Mutating a minibinder against a Fido domain-containing protein

The target, from Rubrimonas cliftonensis: MLDGYALLDDMLASGVDLFALGASHRLIELNHRVLCGTDPARRADFKRHLALTERRFYEDRAAGADAFFDWVSRADRAPPLVWATALYVRVVSAPQLFLEGNQRTATLMASFALVRAGRPPLVVTPEGAPALARISARCRAIPRARWTAPLEIALMERRLRRHLARTLDPVFLRSRHAA

The starting binder, 70 residues long: MSNETVTVEVNKRQLGRLIFYAGALNESPVYRTPEVVEAHARFKAAYNEHFGGEEDLEELLEEVQEEFDQ

Backbone model:
Amino acid sequence: MLDGYALLDDMLASGVDLFALGASHRLIELNHRVLCGTDPARRADFKRHLALTERRFYEDRAAGADAFFDWVSRADRAPPLVWATALYVRVVSAPQLFLEGNQRTATLMASFALVRAGRPPLVVTPEGAPALARISARCRAIPRARWTAPLEIALMERRLRRHLARTLDPVFLRSRHAA
Amino acid sequence: MSNETVTVEVNKRQLGRLIFYAGALNESPVYRTPEVVEAHARFKAAYNEHFGGEEDLEELLEEVQEEFDQ
């Protein structure tokens, strides 16, 4: 997670849009950092798994990068909280964007969307973690090809938005600074 | 395209549920459509005309949201 935030900080500082088509290699690197960080020895141990995740991301046209960026092209990106929750649900619902680490990577992607718009990142507190885990589990159970998926997804986006509205409060920013 | 309409009988809770669902769709950056936006507006107008008005509707929608969030 820390290595993922470092990548996001670099992109925010340089003004790079993580959701632009040319940023696909940054998306897969974000996922790789979630899986095994940046330590070369750890990455060597995970070499085969990282290669499989990259192949799935680029070659599975229904689940991977092509489908994701097509979805991005159809999305209205405002307001930021609406966009961030739609991103999260899109990454986690079926078929998931990545082979593995979808919940953690979706958290980072949603956080990028929020922070880029001047909003607090998605913070997973011990108090909030069970509710987010339940939301993630329900999202995983929604196949986007199902005829009812638009409603199921919209309802999960709303539920996640309500959760974030309670957890993105400036109080969390004051608590972080006070610590 | 046909401009035909139909009239259906709904009770307060049925209409509240439809407003809840249509409202959720209208919030989605990908799934919002003009047809559902219009239907949602018509459902709210009917609710406000025939039942307890906007404050009553807000209470019902929050109850439905809490049930969904379980």
């Amino acid at each position: 997670m820390l290595d993922g935030y470092a990548l996001l900080d670099d992109m925010l500082a340089s003004g790079v849009d993580l959701f632009a088509l040319g940023a696909s290699h940054r998306l897969i690197e974000l996922n790789h950092r979630v899986l095994c960080g940046t330590d070369p020895a750890r990455r060597a141990d995970f070499k085969r798994h990282l290669a499989l995740t990259e192949r799935r991301f680029y070659e599975d046209r229904a689940a991977g990068a092509d489908a994701f960026f097509d979805w991005v092209s159809r999305a209205d990106r405002a307001p930021p909280l609406v966009w961030a929750t739609a991103l999260y649900v899109r990454v986690v619902s079926a078929p998931q964007l990545f082979l593995e680490g979808n919940q953690r990577t979706a958290t980072l992607m949603a956080s990028f969307a929020l922070v880029r718009a001047g909003r607090p990142p998605l913070v997973v507190t011990p108090e909030g973690a069970p509710a987010l885990a339940r939301i993630s589990a329900r999202c995983r159970a929604i196949p986007r090809a199902r005829w009812t998926a638009p409603l199921e997804i919209a309802l999960m986006e709303r539920r996640l938005r309500r959760h974030l509205a309670r957890t993105l409060d400036p109080v969390f920013l004051r608590s972080r600074h006070a610590a | 395209m046909s401009n035909e309409t139909v009239t259906v009988e709904v009770n307060k809770r049925q209409l509240g549920r439809l407003i809840f669902y249509a409202g959720a769709l209208n919030e989605s950056p990908v799934y919002r459509t003009p047809e559902v936006v219009e239907a949602h507006a018509r459902f709210k107008a009917a609710y406000n005309e025939h039942f307890g008005g906007e404050e009553d509707l807000e209470e019902l929608l929050e109850e439905v949201q809490e049930e969904f969030d379980q």

The site centered on a target helix running from nonpolar Pro150, Leu151, Ile153, Ala154 and Leu155 to positively charged Arg158, Arg159, Arg161 and Arg162. The binder's first and third helices lay against it, while a binder loop reached the target's Trp71 and Asp76. All structures and changes in binding were computed, not measured.

Variant 1, Y31V, shortened a binder loop tyrosine resting on the target's Pro150 and Ile153. It was predicted to diminish binding relative to the start, which remained the incumbent, or best design so far. Valine kept only Pro150, probably lacking the reach for Ile153.

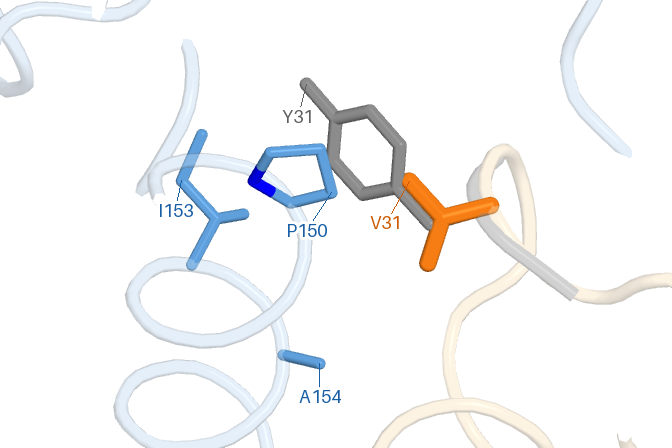
Y31V near target Pro150 and Ile153, with the old side chain gray, the new one orange and target residues blue. Here and below, any dashes link polar atoms that lie close in one sampled model; the text counts only contacts that most of the models share.

Variant 2 was F20Y/E27P/Q65Y. In the binder's first helix, Phe20 had touched target Leu155, and Glu27 had paired with Arg158 and Arg161; third-helix Gln65 had leaned on Arg158 and Arg162. The combination was computed to be strongly unfavorable. No reliable binding pose emerged, perhaps because proline removed salt bridges and strained the helix.

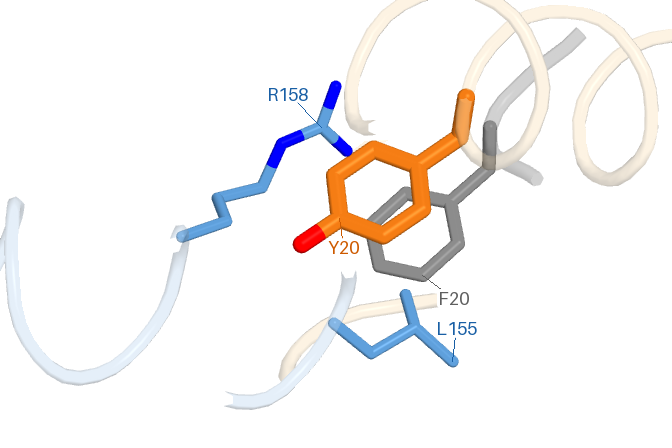
F20Y overlaid on the earlier pose, beside target Leu155 and Arg158.

In variant 3, G23Y/A24Y/E62Q, the binder gave up a glycine whose backbone hydrogen-bonded to target Arg158, an alanine against Ala154 and Leu155, and a glutamate paired with Arg162. It was predicted to bind far more weakly. Its placement was uncertain; two adjacent rings on the first helix may have crowded the target.

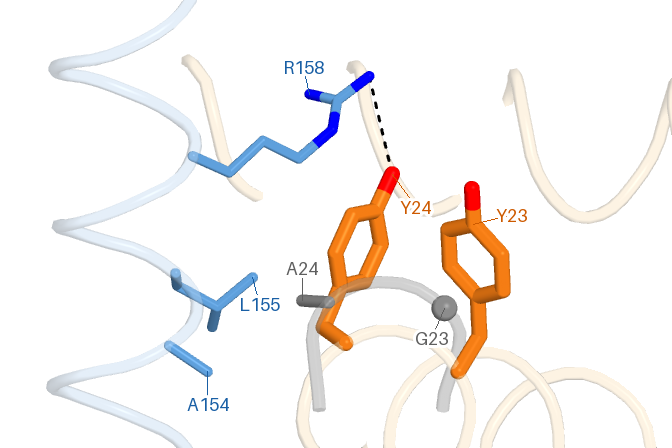
A24Y and G23Y near target Ala154, Leu155 and Arg158.

Variant 4, A24G/Q65Y/F68L, changed the binder's Ala24 and Gln65 along with third-helix Phe68, which lay against target Arg138, Leu155, Met156 and Arg159. This was computed to be unfavorable. Gly24 only grazed the target, Tyr65 hydrogen-bonded to Arg158, and Leu68 no longer reached Leu155 or Met156. Lost nonpolar packing plausibly outweighed the gains.

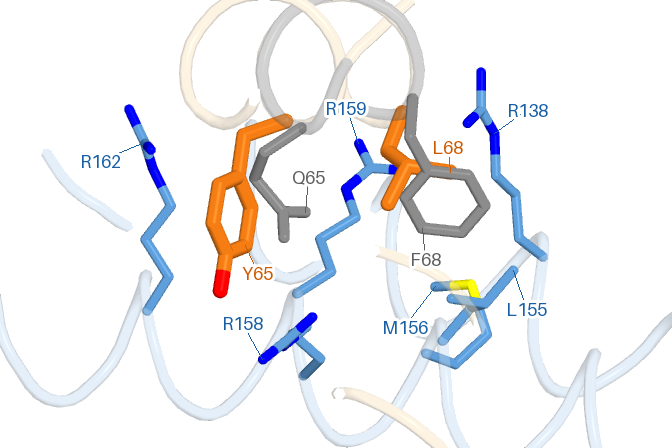
F68L and Q65Y among target Leu155, Met156 and nearby arginines.

Variant 5, E62Y, replaced the binder's third-helix partner for target Arg162. Predicted binding was essentially unchanged, and the incumbent stayed. Tyrosine made no lasting contact, suggesting that the salt bridge had contributed little.

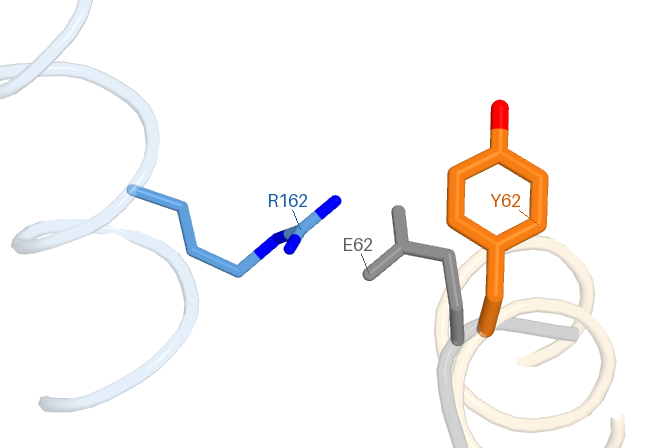
E62Y beside target Arg162.

Variant 6, A24I/P29L/Q65L, revisited binder positions 24 and 65 and replaced loop Pro29, which nestled against target Asp76, Val82 and Ala86. The mutations were predicted to diminish binding greatly. Without a dependable pose, their effects could not be separated.

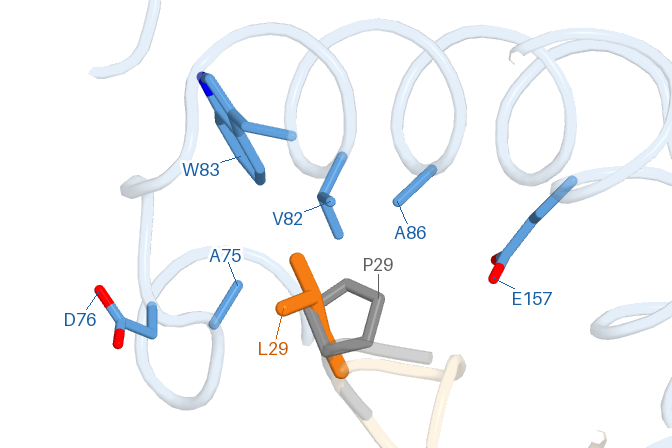
P29L near target Asp76, Val82 and Ala86.

Variant 7, D69E, lengthened a third-helix acid that formed salt bridges with target Arg159 and Arg162. It was predicted to bind more tightly and became the incumbent. Glutamate kept the packing and backbone hydrogen bond with Arg159 but formed a salt bridge only with Arg162, so the contacts did not explain the gain.

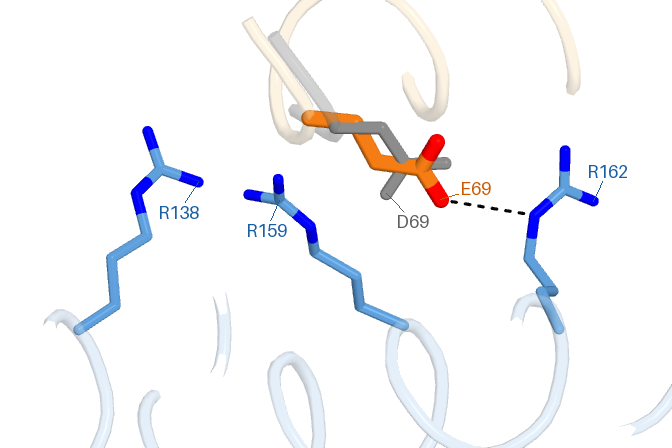
D69E among target Arg138, Arg159 and Arg162.

With D69E carried forward, variant 8 added L61D at a third-helix position lacking any persistent target contact. It was computed to be roughly neutral and was not kept. Aspartate merely brushed target Arg158, apparently too little to benefit from the opposite charge.

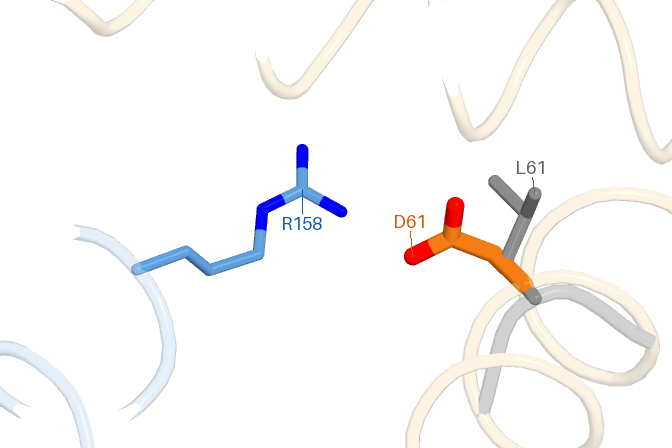
L61D beside target Arg158.

Variant 9, S28K/Y31R/E69K, replaced the binder's loop Ser28, which hydrogen-bonded to target Glu157, together with Tyr31 and Glu69. Much weaker binding was predicted. No convincing complex formed in the model, and repulsion between the added positive charges and the target's arginines was one possible cause.

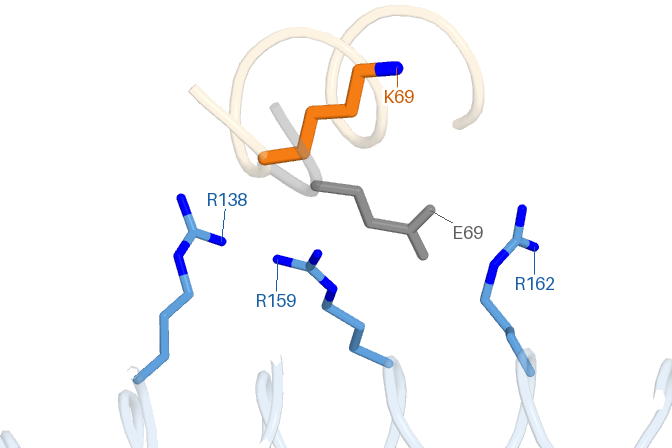
E69K overlaid on the earlier pose, near target Arg138, Arg159 and Arg162.

Variant 10, F20L, exchanged a binder ring resting on target Leu155 for a branched side chain. It was computed to be highly unfavorable. The binder could not be placed reliably, suggesting that hydrophobicity alone was insufficient here, though no contacts showed why.

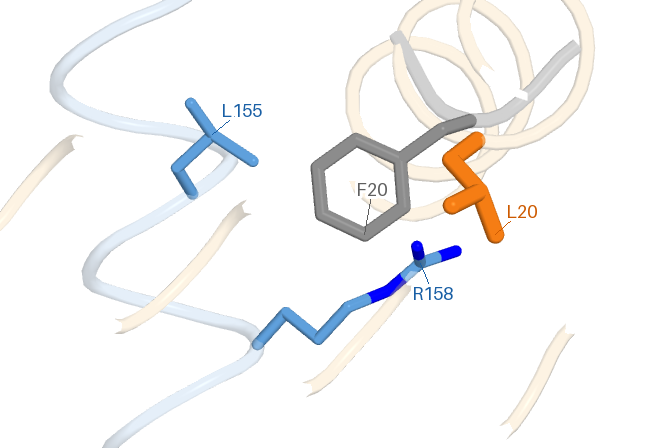
F20L near target Leu155 and Arg158.

Variant 11 was V30L/Y31L/E69N. The binder's loop Val30 had touched target Trp71 and Ala75, Tyr31 had covered Pro150 and Ile153, and Glu69 had paired with Arg162. The set was predicted to diminish binding sharply. The pose was unresolved; altered loop packing and the lost charge could both have contributed.

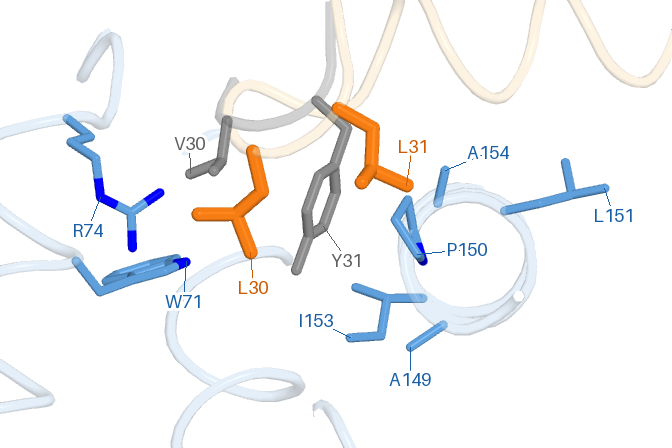
V30L and Y31L overlaid on the earlier pose, near target Trp71, Pro150 and Ile153.

Variant 12, A24F, enlarged only the binder alanine facing target Ala154 and Leu155. It was predicted to bind far more weakly. As in the variants carrying tyrosine or isoleucine here, no trustworthy pose appeared, implying little room between the helices.

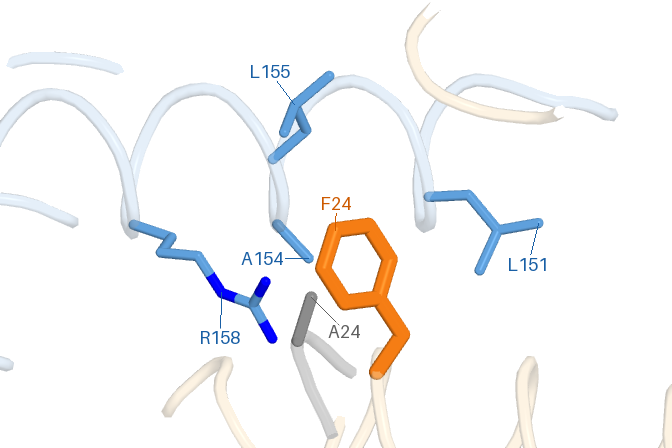
A24F near target Leu151, Ala154 and Leu155.

Variant 13, Y31F, removed the hydroxyl from the binder ring lying on target Pro150 and Ile153. The mutation was computed to be strongly unfavorable. Phenylalanine retained both contacts, leaving the apparent importance of the hydroxyl unexplained.

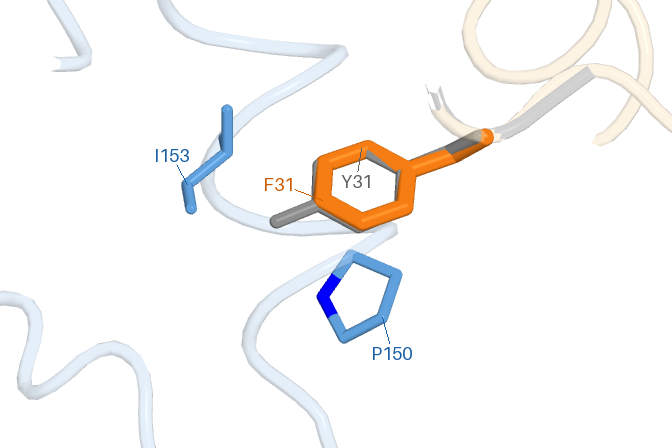
Y31F beside target Pro150 and Ile153.

Variant 14 isolated P29L, at the binder proline whose backbone hydrogen-bonded to that of target Asp76. It was predicted to diminish binding. Leucine touched target Asp76, Val82 and Trp83, but the backbone bond disappeared, as did the bond from binder Ser28 to target Glu157. Proline's rigidity probably held the loop in register.

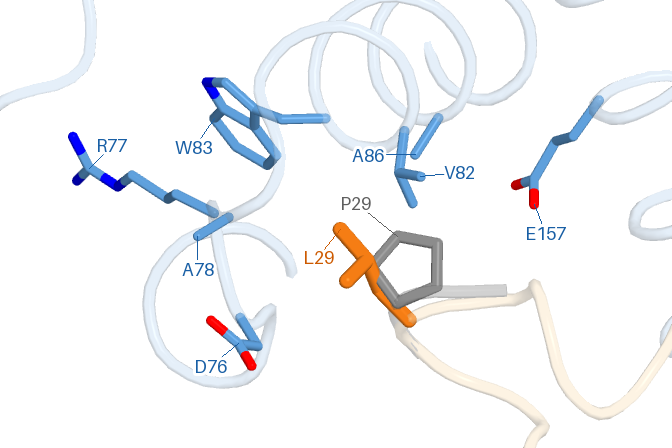
P29L among target Asp76, Val82, Trp83 and Glu157.

Variant 15, F20A/Y21K/L25Q, altered the binder's first helix, where Phe20 had contacted target Leu155, Tyr21 had met Leu151, and Leu25 had touched Pro150 and Leu151. It was predicted to boost binding greatly and became the incumbent. Lys21 lay on Leu151 and Gln25 on Pro150, while Ala20 made no steady contact and Ala24 lost its packing. Elsewhere, binder Val30 gained target Arg74, and binder Leu61 and Glu62 engaged target Arg158. A less bulky first helix may have let the binder settle differently, but no single mutation could be credited.

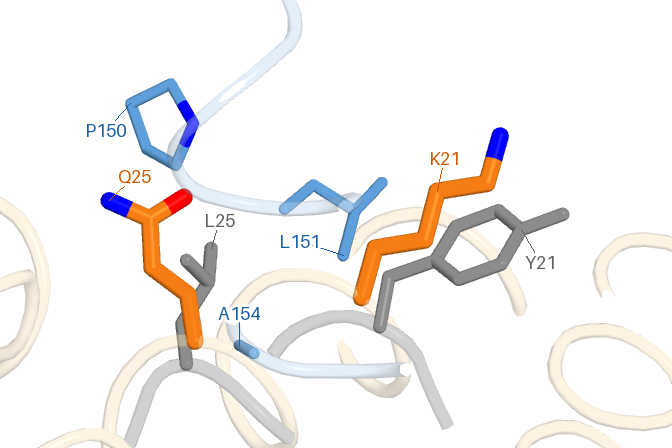
L25Q and Y21K near target Pro150, Leu151 and Ala154.

On this background, variant 16, S28F, replaced the loop serine that touched target Ala154 and hydrogen-bonded to Glu157. Binding was predicted to be much weaker. No clear pose was found; the ring could not supply serine's hydrogen bond and was probably too large.

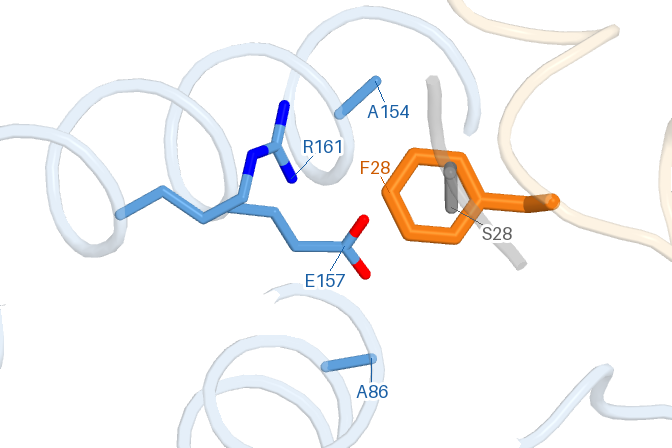
S28F overlaid on the earlier pose, near target Ala154 and Glu157.

Variant 17 was Q25L/V30I/F68E. Binder Gln25 had rested on target Pro150, Val30 on Trp71, Arg74 and Ala75, and Phe68 on Glu152, Leu155 and Met156. The combination was computed to be very unfavorable. Leu25 broadened its packing and Ile30 kept valine's partners, but Glu68 only skimmed the target, and binder Leu61 and Glu62 lost target Arg158. Placing a charge on a largely nonpolar patch was a likely cost, though it was not tested alone.

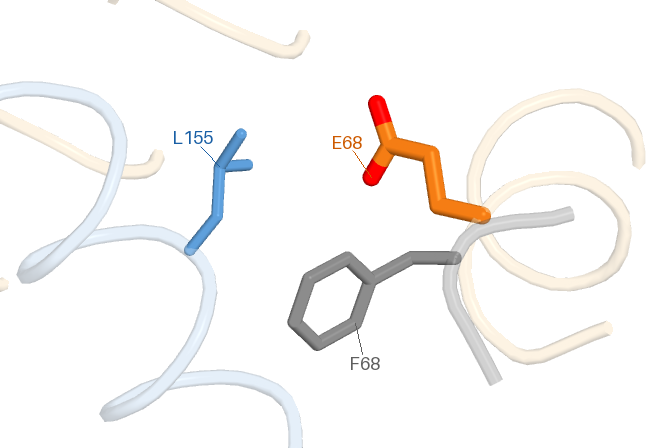
F68E near target Leu155, with the old binder overlaid on the new pose.

The best design overall was variant 15, carrying F20A/Y21K/L25Q/D69E. It had a confidently modelled interface and was predicted to bind far more tightly than the start.

Its sequence: MSNETVTVEVNKRQLGRLIAKAGAQNESPVYRTPEVVEAHARFKAAYNEHFGGEEDLEELLEEVQEEFEQ

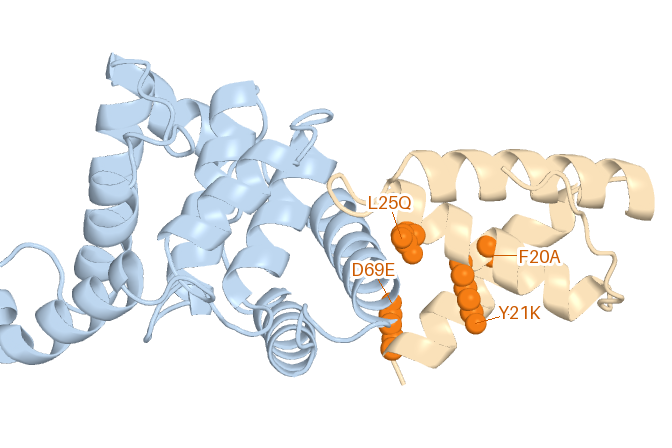
The final complex, with the target pale blue, the binder pale orange and side chains differing from the start as orange spheres.

The predictions favored a closely fitted binder loop: small, hydrogen-bonding Ser28 for target Glu157, rigid Pro29 at Asp76, nonpolar Val30 by Trp71, and tyrosine specifically at position 31, over Pro150 and Ile153. On the third helix, they favored aromatic Phe68 against target Leu155 and Met156, and glutamate over aspartate at position 69, facing the arginines. On the first helix, they favored alanine at position 24 and the combination of Ala20, Lys21 and Gln25. The changes to avoid, by these predictions, were bulk at binder positions 24 and 28, replacing Pro29 or Tyr31, a lone leucine substitution at 20 and, less certainly, a charge at 68 or added positive charge across 28, 31 and 69.